# Varying a minibinder against a reverse transcriptase domain-containing protein

An aromatic ring stands out at this site: a helical phenylalanine, with leucine and isoleucine nearby and lysine and arginine adding positive charge. It belongs to the target, a reverse transcriptase domain-containing protein, whose sequence here may represent a single domain.

Target sequence: MLSKEKDGELDGDVSHRIRTGWMKWKSASGFLCDRGMPTRLKGKFYRIAIRPALLYGVECWAVKQCHIQKMSVAEMRMLRWMCGHTRKDRVRNETIRQRVGVAPIEDKMRESRLRWFGHVPNRPSDAPVRRVEMCGEEAGKRGRGRPKQTWVRGVRSDMLLLGLDEGMTLERTKWRAGIHVKE

Starting minibinder, 90 residues: MFKIYKLGDDHKLLVLKYKDKNGKERTATLILEKDGGNYKVLALLDPDEEEPYLASENPSLFEGVVFKESFTEEEYKKAFEKIIKRLLEQ

Here is the predicted structure of the unmutated complex.
């Protein structure tokens, strides 16, 4: 496809995050693959020590479905190994996630974007479109050069999906509760 | 009932089985990061808590408990057990 160069830059970032996540996973594999350790404990470790490496900087990305799928595939491989068996495994992804206590990475990526959006300073209360545009400008400044309009549409879609509006960011406790993904 | 895992050059994971107030056996995990000649606590993972005990949010749980690079396995265990005692007193 002729537009590979734009996707190639974000593709490189996604590949780097996945590689970093695997490096941390490998360094902890003695624990994560120990059959004597509770699966829920492995999941709690994953959530605090490994998933943050996968999600680093993702709040500013204008991700596409192919990027989300690539991250999801990598995460599911990690989680299945933690459950002790990946060969002959016909267990559904949802069941694996329930066993380890890890929500879908797409949902946590959305939570990360909305958390960052809710924390950005200089939010004029009477200009909601301006605030979303201002956050899109800040995301662009992180050196990615990505289309600001795509990020803005993604955040608006995220809010619509969760039944949130921009004004709710003024009440931090309610905003945090509305974006929270239970695991 | 006590294991130490090396996580690269700068981190350790301490895993300890303990009994809660009701006599139920549980497994706690402490994440340590090298800091000079010592290790500092980053977090305690408790299977009965939905969220980890982050050191930045729970300073009193970890205050005064030292993890030296030179510690024996037993010394690491005893230091971890001090944290568990505090946890159970909450």
């Amino acid at each position: 496809m002729l537009s590979k160069e734009k996707d190639g830059e974000l593709d490189g970032d996604v590949s780097h995050r996945i590689r970093t996540g695997w490096m941390k996973w490998k360094s902890a594999s003695g624990f994560l693959c120990d059959r004597g350790m509770p699966t829920r404990l492995k999941g709690k470790f994953y959530r605090i020590a490994i998933r943050p490496a996968l999600l680093y900087g993702v709040e500013c990305w204008a991700v596409k479905q192919c990027h989300i799928q690539k991250m999801s595939v990598a995460e599911m491989r990690m989680l299945r190994w933690m459950c002790g068996h990946t060969r002959k495994d016909r267990v559904r992804n949802e069941t694996i996630r329930q066993r380890v206590g890890v929500a879908p990475i797409e949902d946590k990526m959305r939570e990360s974007r909305l958390r960052w959006f809710g924390h950005v300073p200089n939010r004029p209360s009477d200009a909601p479109v301006r605030r979303v545009e201002m956050c899109g400008e800040e995301a662009g400044k992180r050196g990615r050069g990505r289309p600001k309009q795509t990020w803005v549409r993604g955040v608006r879609s995220d809010m619509l999906l969760l039944g949130l509006d921009e004004g709710m960011t003024l009440e931090r406790t309610k905003w945090r509760a509305g974006i929270h993904v239970k695991e | 009932m006590f294991k130490i895992y090396k996580l690269g050059d700068d981190h350790k994971l301490l895993v300890l089985k303990y009994k809660d107030k009701n006599g139920k056996e549980r497994t706690a995990t402490l994440i340590l990061e090298k800091d000079g000649g010592n290790y500092k606590v980053l977090a305690l993972l408790d299977p009965d808590e939905e969220e980890p005990y982050l050191a930045s949010e729970n300073p009193s749980l970890f205050e005064g408990v030292v993890f030296k690079e030179s510690f024996t396995e037993e010394e690491y265990k005893k230091a971890f057990e001090k944290i568990i005692k505090r946890l159970l007193e909450q």

All structures and effects described here come from computation, with no experimental test. Each design carries one binder mutation and is compared with the template, the best design so far. The first template is the starting sequence, for which no reliable bound position is predicted.

## 1. Pro47Glu

Binder Pro47 lies in a loop, with no dependable contacts to describe. With glutamate there, the design comes out ahead in the prediction and becomes the template. Glu47 rests against target Pro38. No salt bridge appears, so the benefit may come from freeing a backbone that proline constrains.

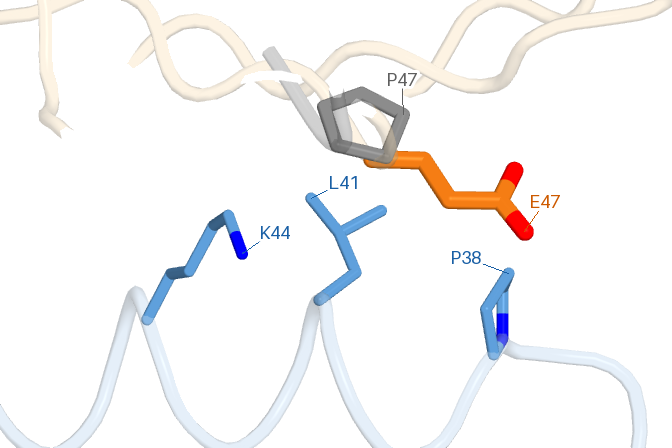
Pro47Glu, with the old side chain in gray, the new one in orange, and target Pro38, Leu41 and Lys44 in blue. Each close-up shows one of several predicted models, with close polar atoms joined by dashes; only those that persist from model to model count as bonds in the text.

## 2. Asp46Tyr

Tyrosine replaces Asp46, on the binder's fourth strand, which only grazes target Leu41 and Lys44. The mutation is predicted to be deleterious and is dropped. The binder can no longer be placed reliably, perhaps because the large ring disturbs the end of this strand.

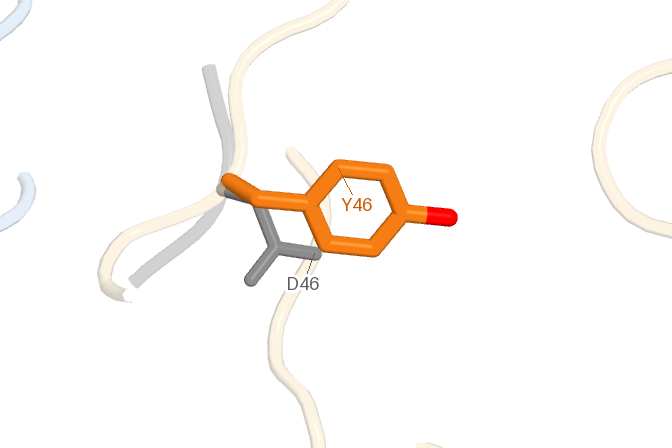
Asp46Tyr, with no target residue near enough to draw.

## 3. Leu45Phe

On the same strand, binder Leu45 nestles against target Lys44, Phe45 and Ile48. The phenylalanine design is expected to be a weaker binder, so leucine stays. Its placement becomes uncertain, suggesting that a rigid ring fits poorly here despite being hydrophobic.

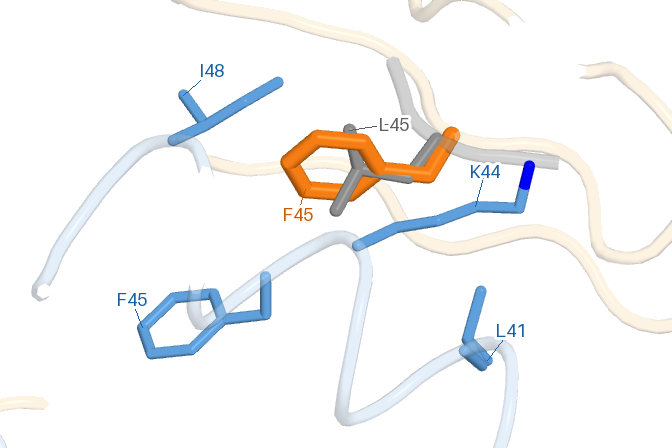
Leu45Phe beside target Leu41, Lys44, Phe45 and Ile48.

## 4. Leu54Met

Leu54, in a binder loop, touches target Ile48. Methionine comes out behind in the prediction and is not kept. It makes no lasting target contact, so leucine's branched tip may meet Ile48 better than a flexible, unbranched chain does.

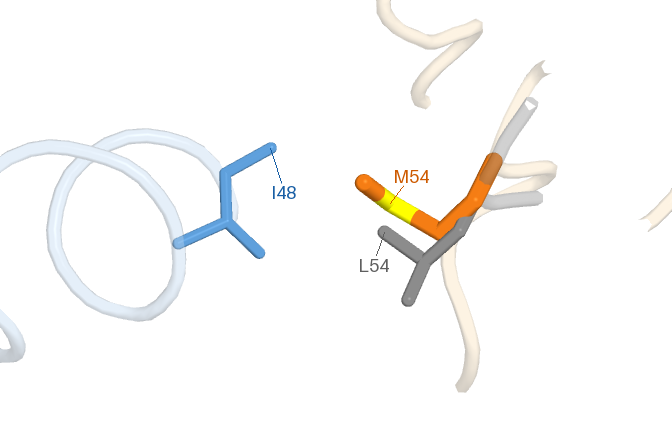
Leu54Met near target Ile48.

## 5. Asn58Tyr

Binder Asn58 is a loop residue with no consistent target partner. Tyrosine is predicted to be neutral, and the template stands. Although binder Lys3 gains contact with target Met37, the ring itself finds no partner, probably because it is too far from the interface.

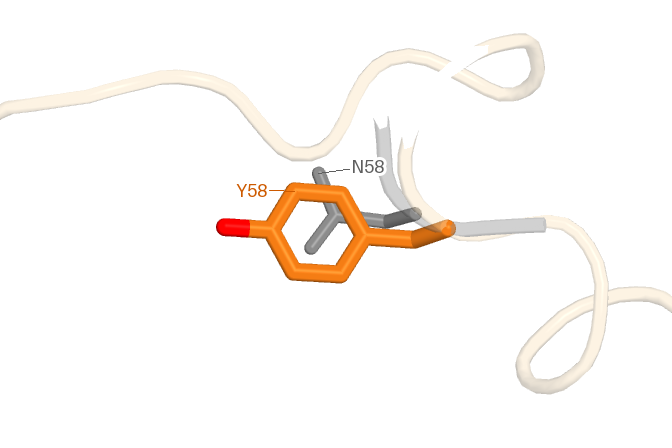
Asn58Tyr, with no target residue within drawing range.

## 6. Val15Ile

Val15, on the binder's second strand, lies against target Phe31 and Met37. Enlarging it to isoleucine is predicted to be deleterious, so valine remains. No dependable bound arrangement emerges, which hints that even one extra carbon is hard to accommodate.

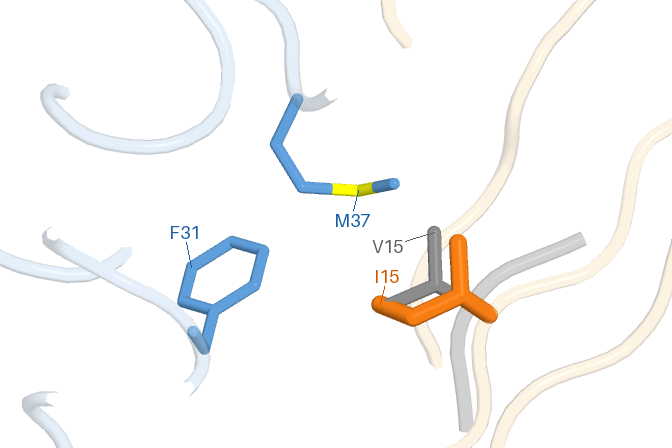
Val15Ile with target Phe31 and Met37.

## 7. Leu7Ile

On the binder's first strand, Leu7 contacts target Ala28 and Phe45. The isoleucine design is expected to be a stronger binder and takes over as the template. Ile7 keeps Ala28 and trades Phe45 for Ser27. Side chains branched at the beta carbon, next to the backbone, favor strands, which may explain the gain.

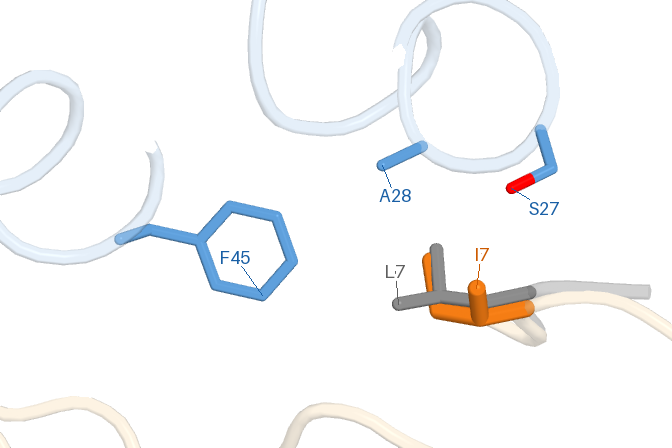
Leu7Ile alongside target Ser27, Ala28 and Phe45.

## 8. Leu54Pro

In this template, binder Leu54 only brushes target Ile48. Proline puts the design behind in the prediction and is set aside. Pro54 has no steady partner, and binder Glu50 loses its backbone hydrogen bond to target Arg47. Proline's restricted geometry may reshape the loop they share.

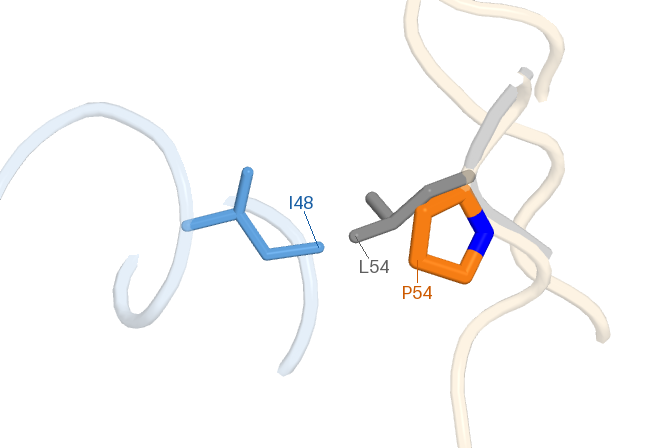
Leu54Pro near target Ile48.

## 9. Pro52Phe

Pro52, in the same binder loop, sits against target Ile48. With phenylalanine, the design comes out far behind in the prediction, and the template is unchanged.

Phe52 contacts target Arg47 and Ile48, but the binder shifts. Its Tyr5, Ile7 and His11 pick up target Met37, Phe31 and Phe45, respectively. Meanwhile, its Met1 leaves target Met37, its Tyr5 leaves target Gly30, and its Lys3 loses a salt bridge to target Asp34. The compact proline probably holds the loop in a useful shape, and the new contacts do not make up for its loss.

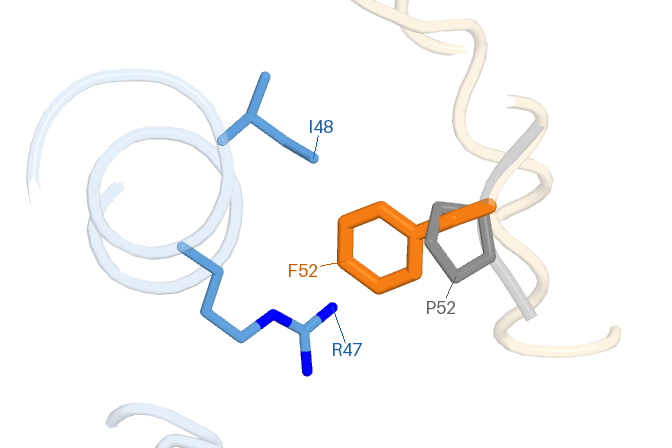
Pro52Phe with target Arg47 and Ile48, the old binder overlaid on the new pose.

## 10. Leu45Lys

Lysine replaces binder Leu45, which touches target Lys44, Phe45 and Ile48. The mutation is predicted to be neutral and is not carried forward.

Lys45 retains only target Lys44, and the binder moves. Its Tyr5 gains target Met37 and Leu41 but leaves Gly30, and its Ile7 gains target Phe31. Binder Met1 loses target Met37, and the salt bridge to target Asp34 breaks. Gains and losses may cancel, with flexible lysine adapting where phenylalanine cannot. Pro52Phe changes many of the same contacts, so those changes alone are unlikely to explain its large penalty.

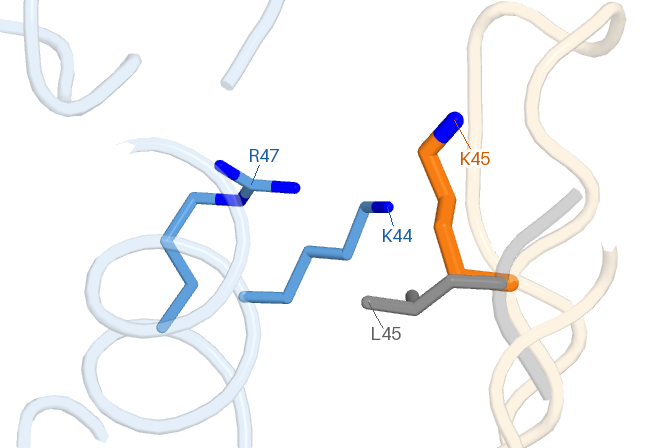
Leu45Lys with target Lys44 and Arg47, the old binder overlaid on the new pose.

## 11. Val15Ile

This mutation returns on a template that now carries Ile7, with binder Val15 still against target Phe31 and Met37. Again the design is expected to be a weaker binder, and valine stays. This time Ile15 keeps both partners, while binder Asp46 and Glu47 gain backbone hydrogen bonds to target Lys44. These contacts do not explain the decline.

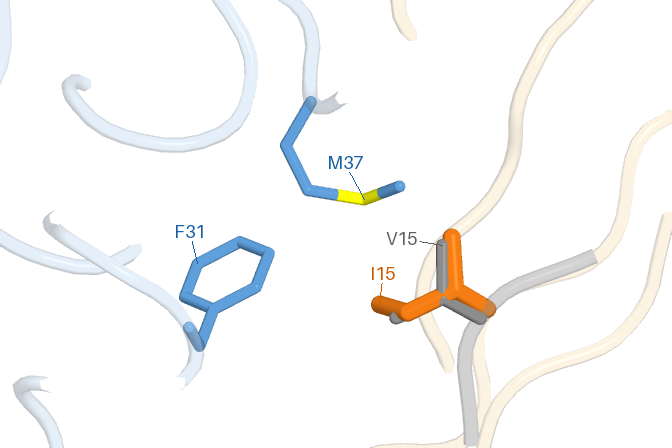
Val15Ile beside target Phe31 and Met37.

## 12. Ile31Tyr

Ile31, on the binder's third strand, meets target Phe45. Tyrosine is predicted to be beneficial and joins the template. Tyr31 keeps Phe45 and also reaches target Ala49, so the longer aromatic side chain plausibly covers more of this hydrophobic helix face.

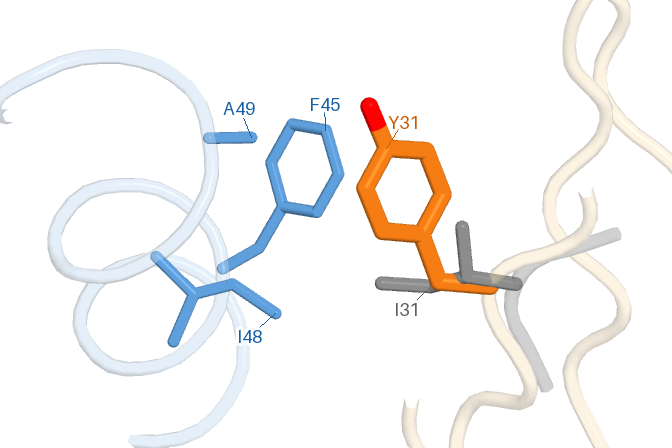
Ile31Tyr with target Phe45, Ile48 and Ala49.

## 13. Glu47Pro

Binder Glu47, which rests on target Pro38, reverts to proline. The design comes out behind in the prediction, so glutamate is retained. Pro47 contacts target Arg40 and Leu41 instead, and binder Glu50 gains a backbone hydrogen bond to target Lys44. Taken with the first design, this suggests that loop freedom or the Pro38 contact matters more than these additions.

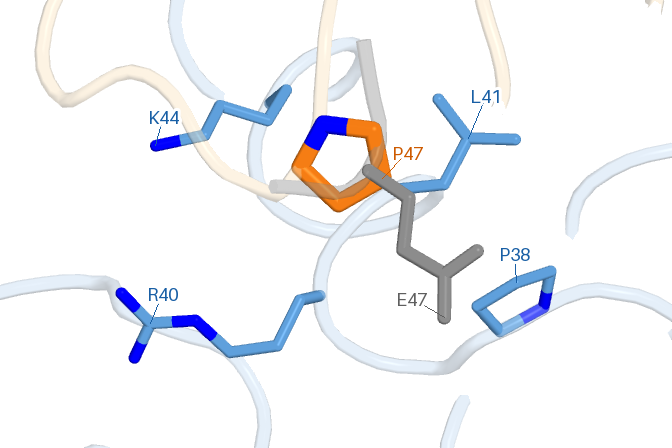
Glu47Pro among target Pro38, Arg40, Leu41 and Lys44.

## 14. Ile7Thr

Binder Ile7 lies against target Ser27 and Ala28. The smaller, more polar threonine comes out level in the prediction, and isoleucine stays. Thr7 touches only Ala28. Both residues are beta-branched, unlike leucine, which supports the idea that shape counts for more than hydrophobicity here.

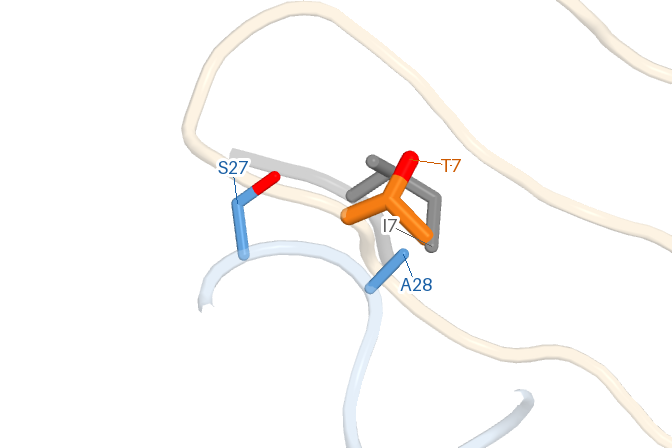
Ile7Thr next to target Ser27 and Ala28.

## 15. Thr27Ile

Thr27, on the binder's third strand, contacts target Pro38 and Leu41. Isoleucine is predicted to be neutral and is not adopted. It keeps both partners, implying that threonine's hydroxyl is dispensable and that extra hydrophobic bulk adds little.

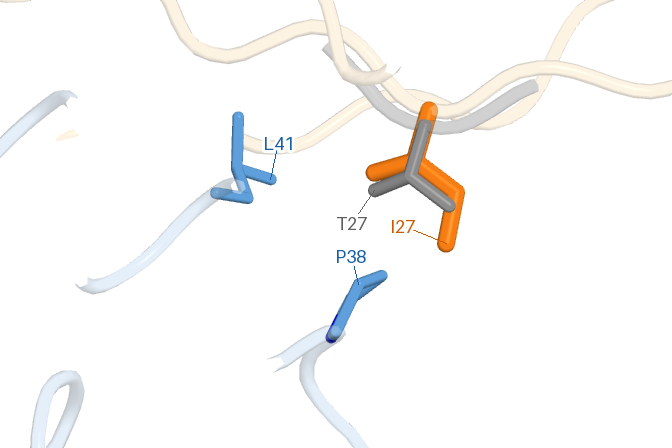
Thr27Ile with target Pro38 and Leu41.

## 16. Tyr5Phe

On the binder's first strand, Tyr5 covers target Gly30 and Phe31 and forms a hydrogen bond to Asp34. The phenylalanine design is expected to bind about equally well, leaving the template as it is. Phe5 lacks the hydrogen bond but contacts target Gly30, Phe31, Asp34 and Met37, so the ring probably does most of the work.

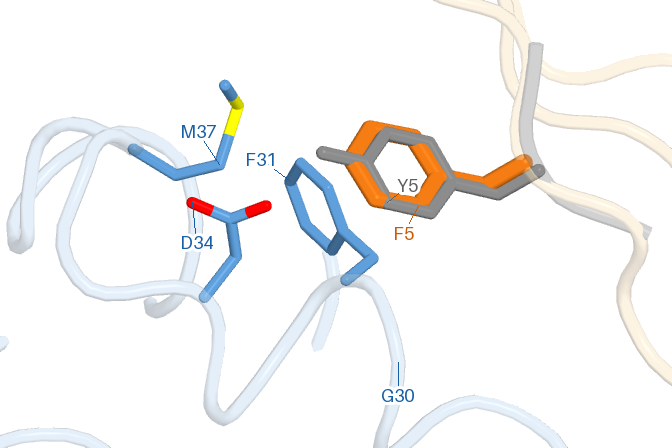
Tyr5Phe beside target Gly30, Phe31, Asp34 and Met37.

## What the predictions favor

The best design overall is Leu7Ile/Ile31Tyr/Pro47Glu. It comes out far ahead of the start in the prediction, with a confidently modelled interface.

Final sequence: MFKIYKIGDDHKLLVLKYKDKNGKERTATLYLEKDGGNYKVLALLDEDEEEPYLASENPSLFEGVVFKESFTEEEYKKAFEKIIKRLLEQ

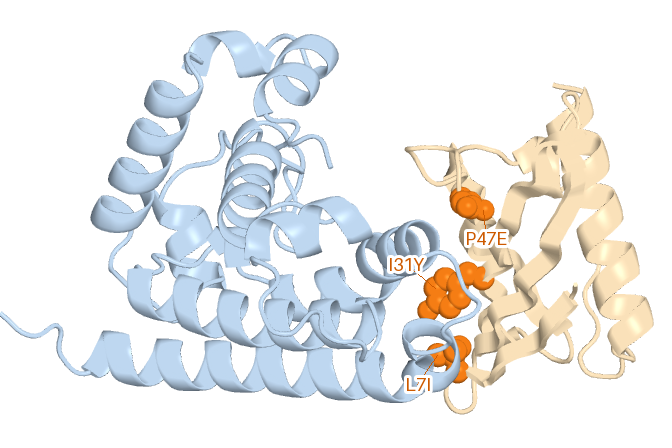
The final complex, with the target in pale blue, the binder in pale orange, and side chains that differ from the start as orange spheres.

The predictions favor a sheet that presents closely fitted, largely hydrophobic side chains to the target's helices. Binder Tyr31 covers target Phe45 and Ala49, while binder Leu13 spans target Phe31 and Phe45. Binder position 5 accepts either aromatic ring tried, and position 7 appears to prefer beta-branching. Binder Thr27 and Thr29 meet target Leu41, with isoleucine also tolerated at 27.

Polar contacts complete the modelled interface. Binder Lys3 pairs with target Asp34, and binder Glu49 and Glu50 form backbone hydrogen bonds to target Lys44 and Arg47. In that binder loop, glutamate is favored at 47, proline at 52 and leucine at 54.

The predictions argue against aromatic bulk at binder positions 45, 46 and especially 52, as well as isoleucine at 15, proline at 47 or 54, and methionine at 54. They reward a larger ring only at 31, where it extends an existing contact along the target's helix.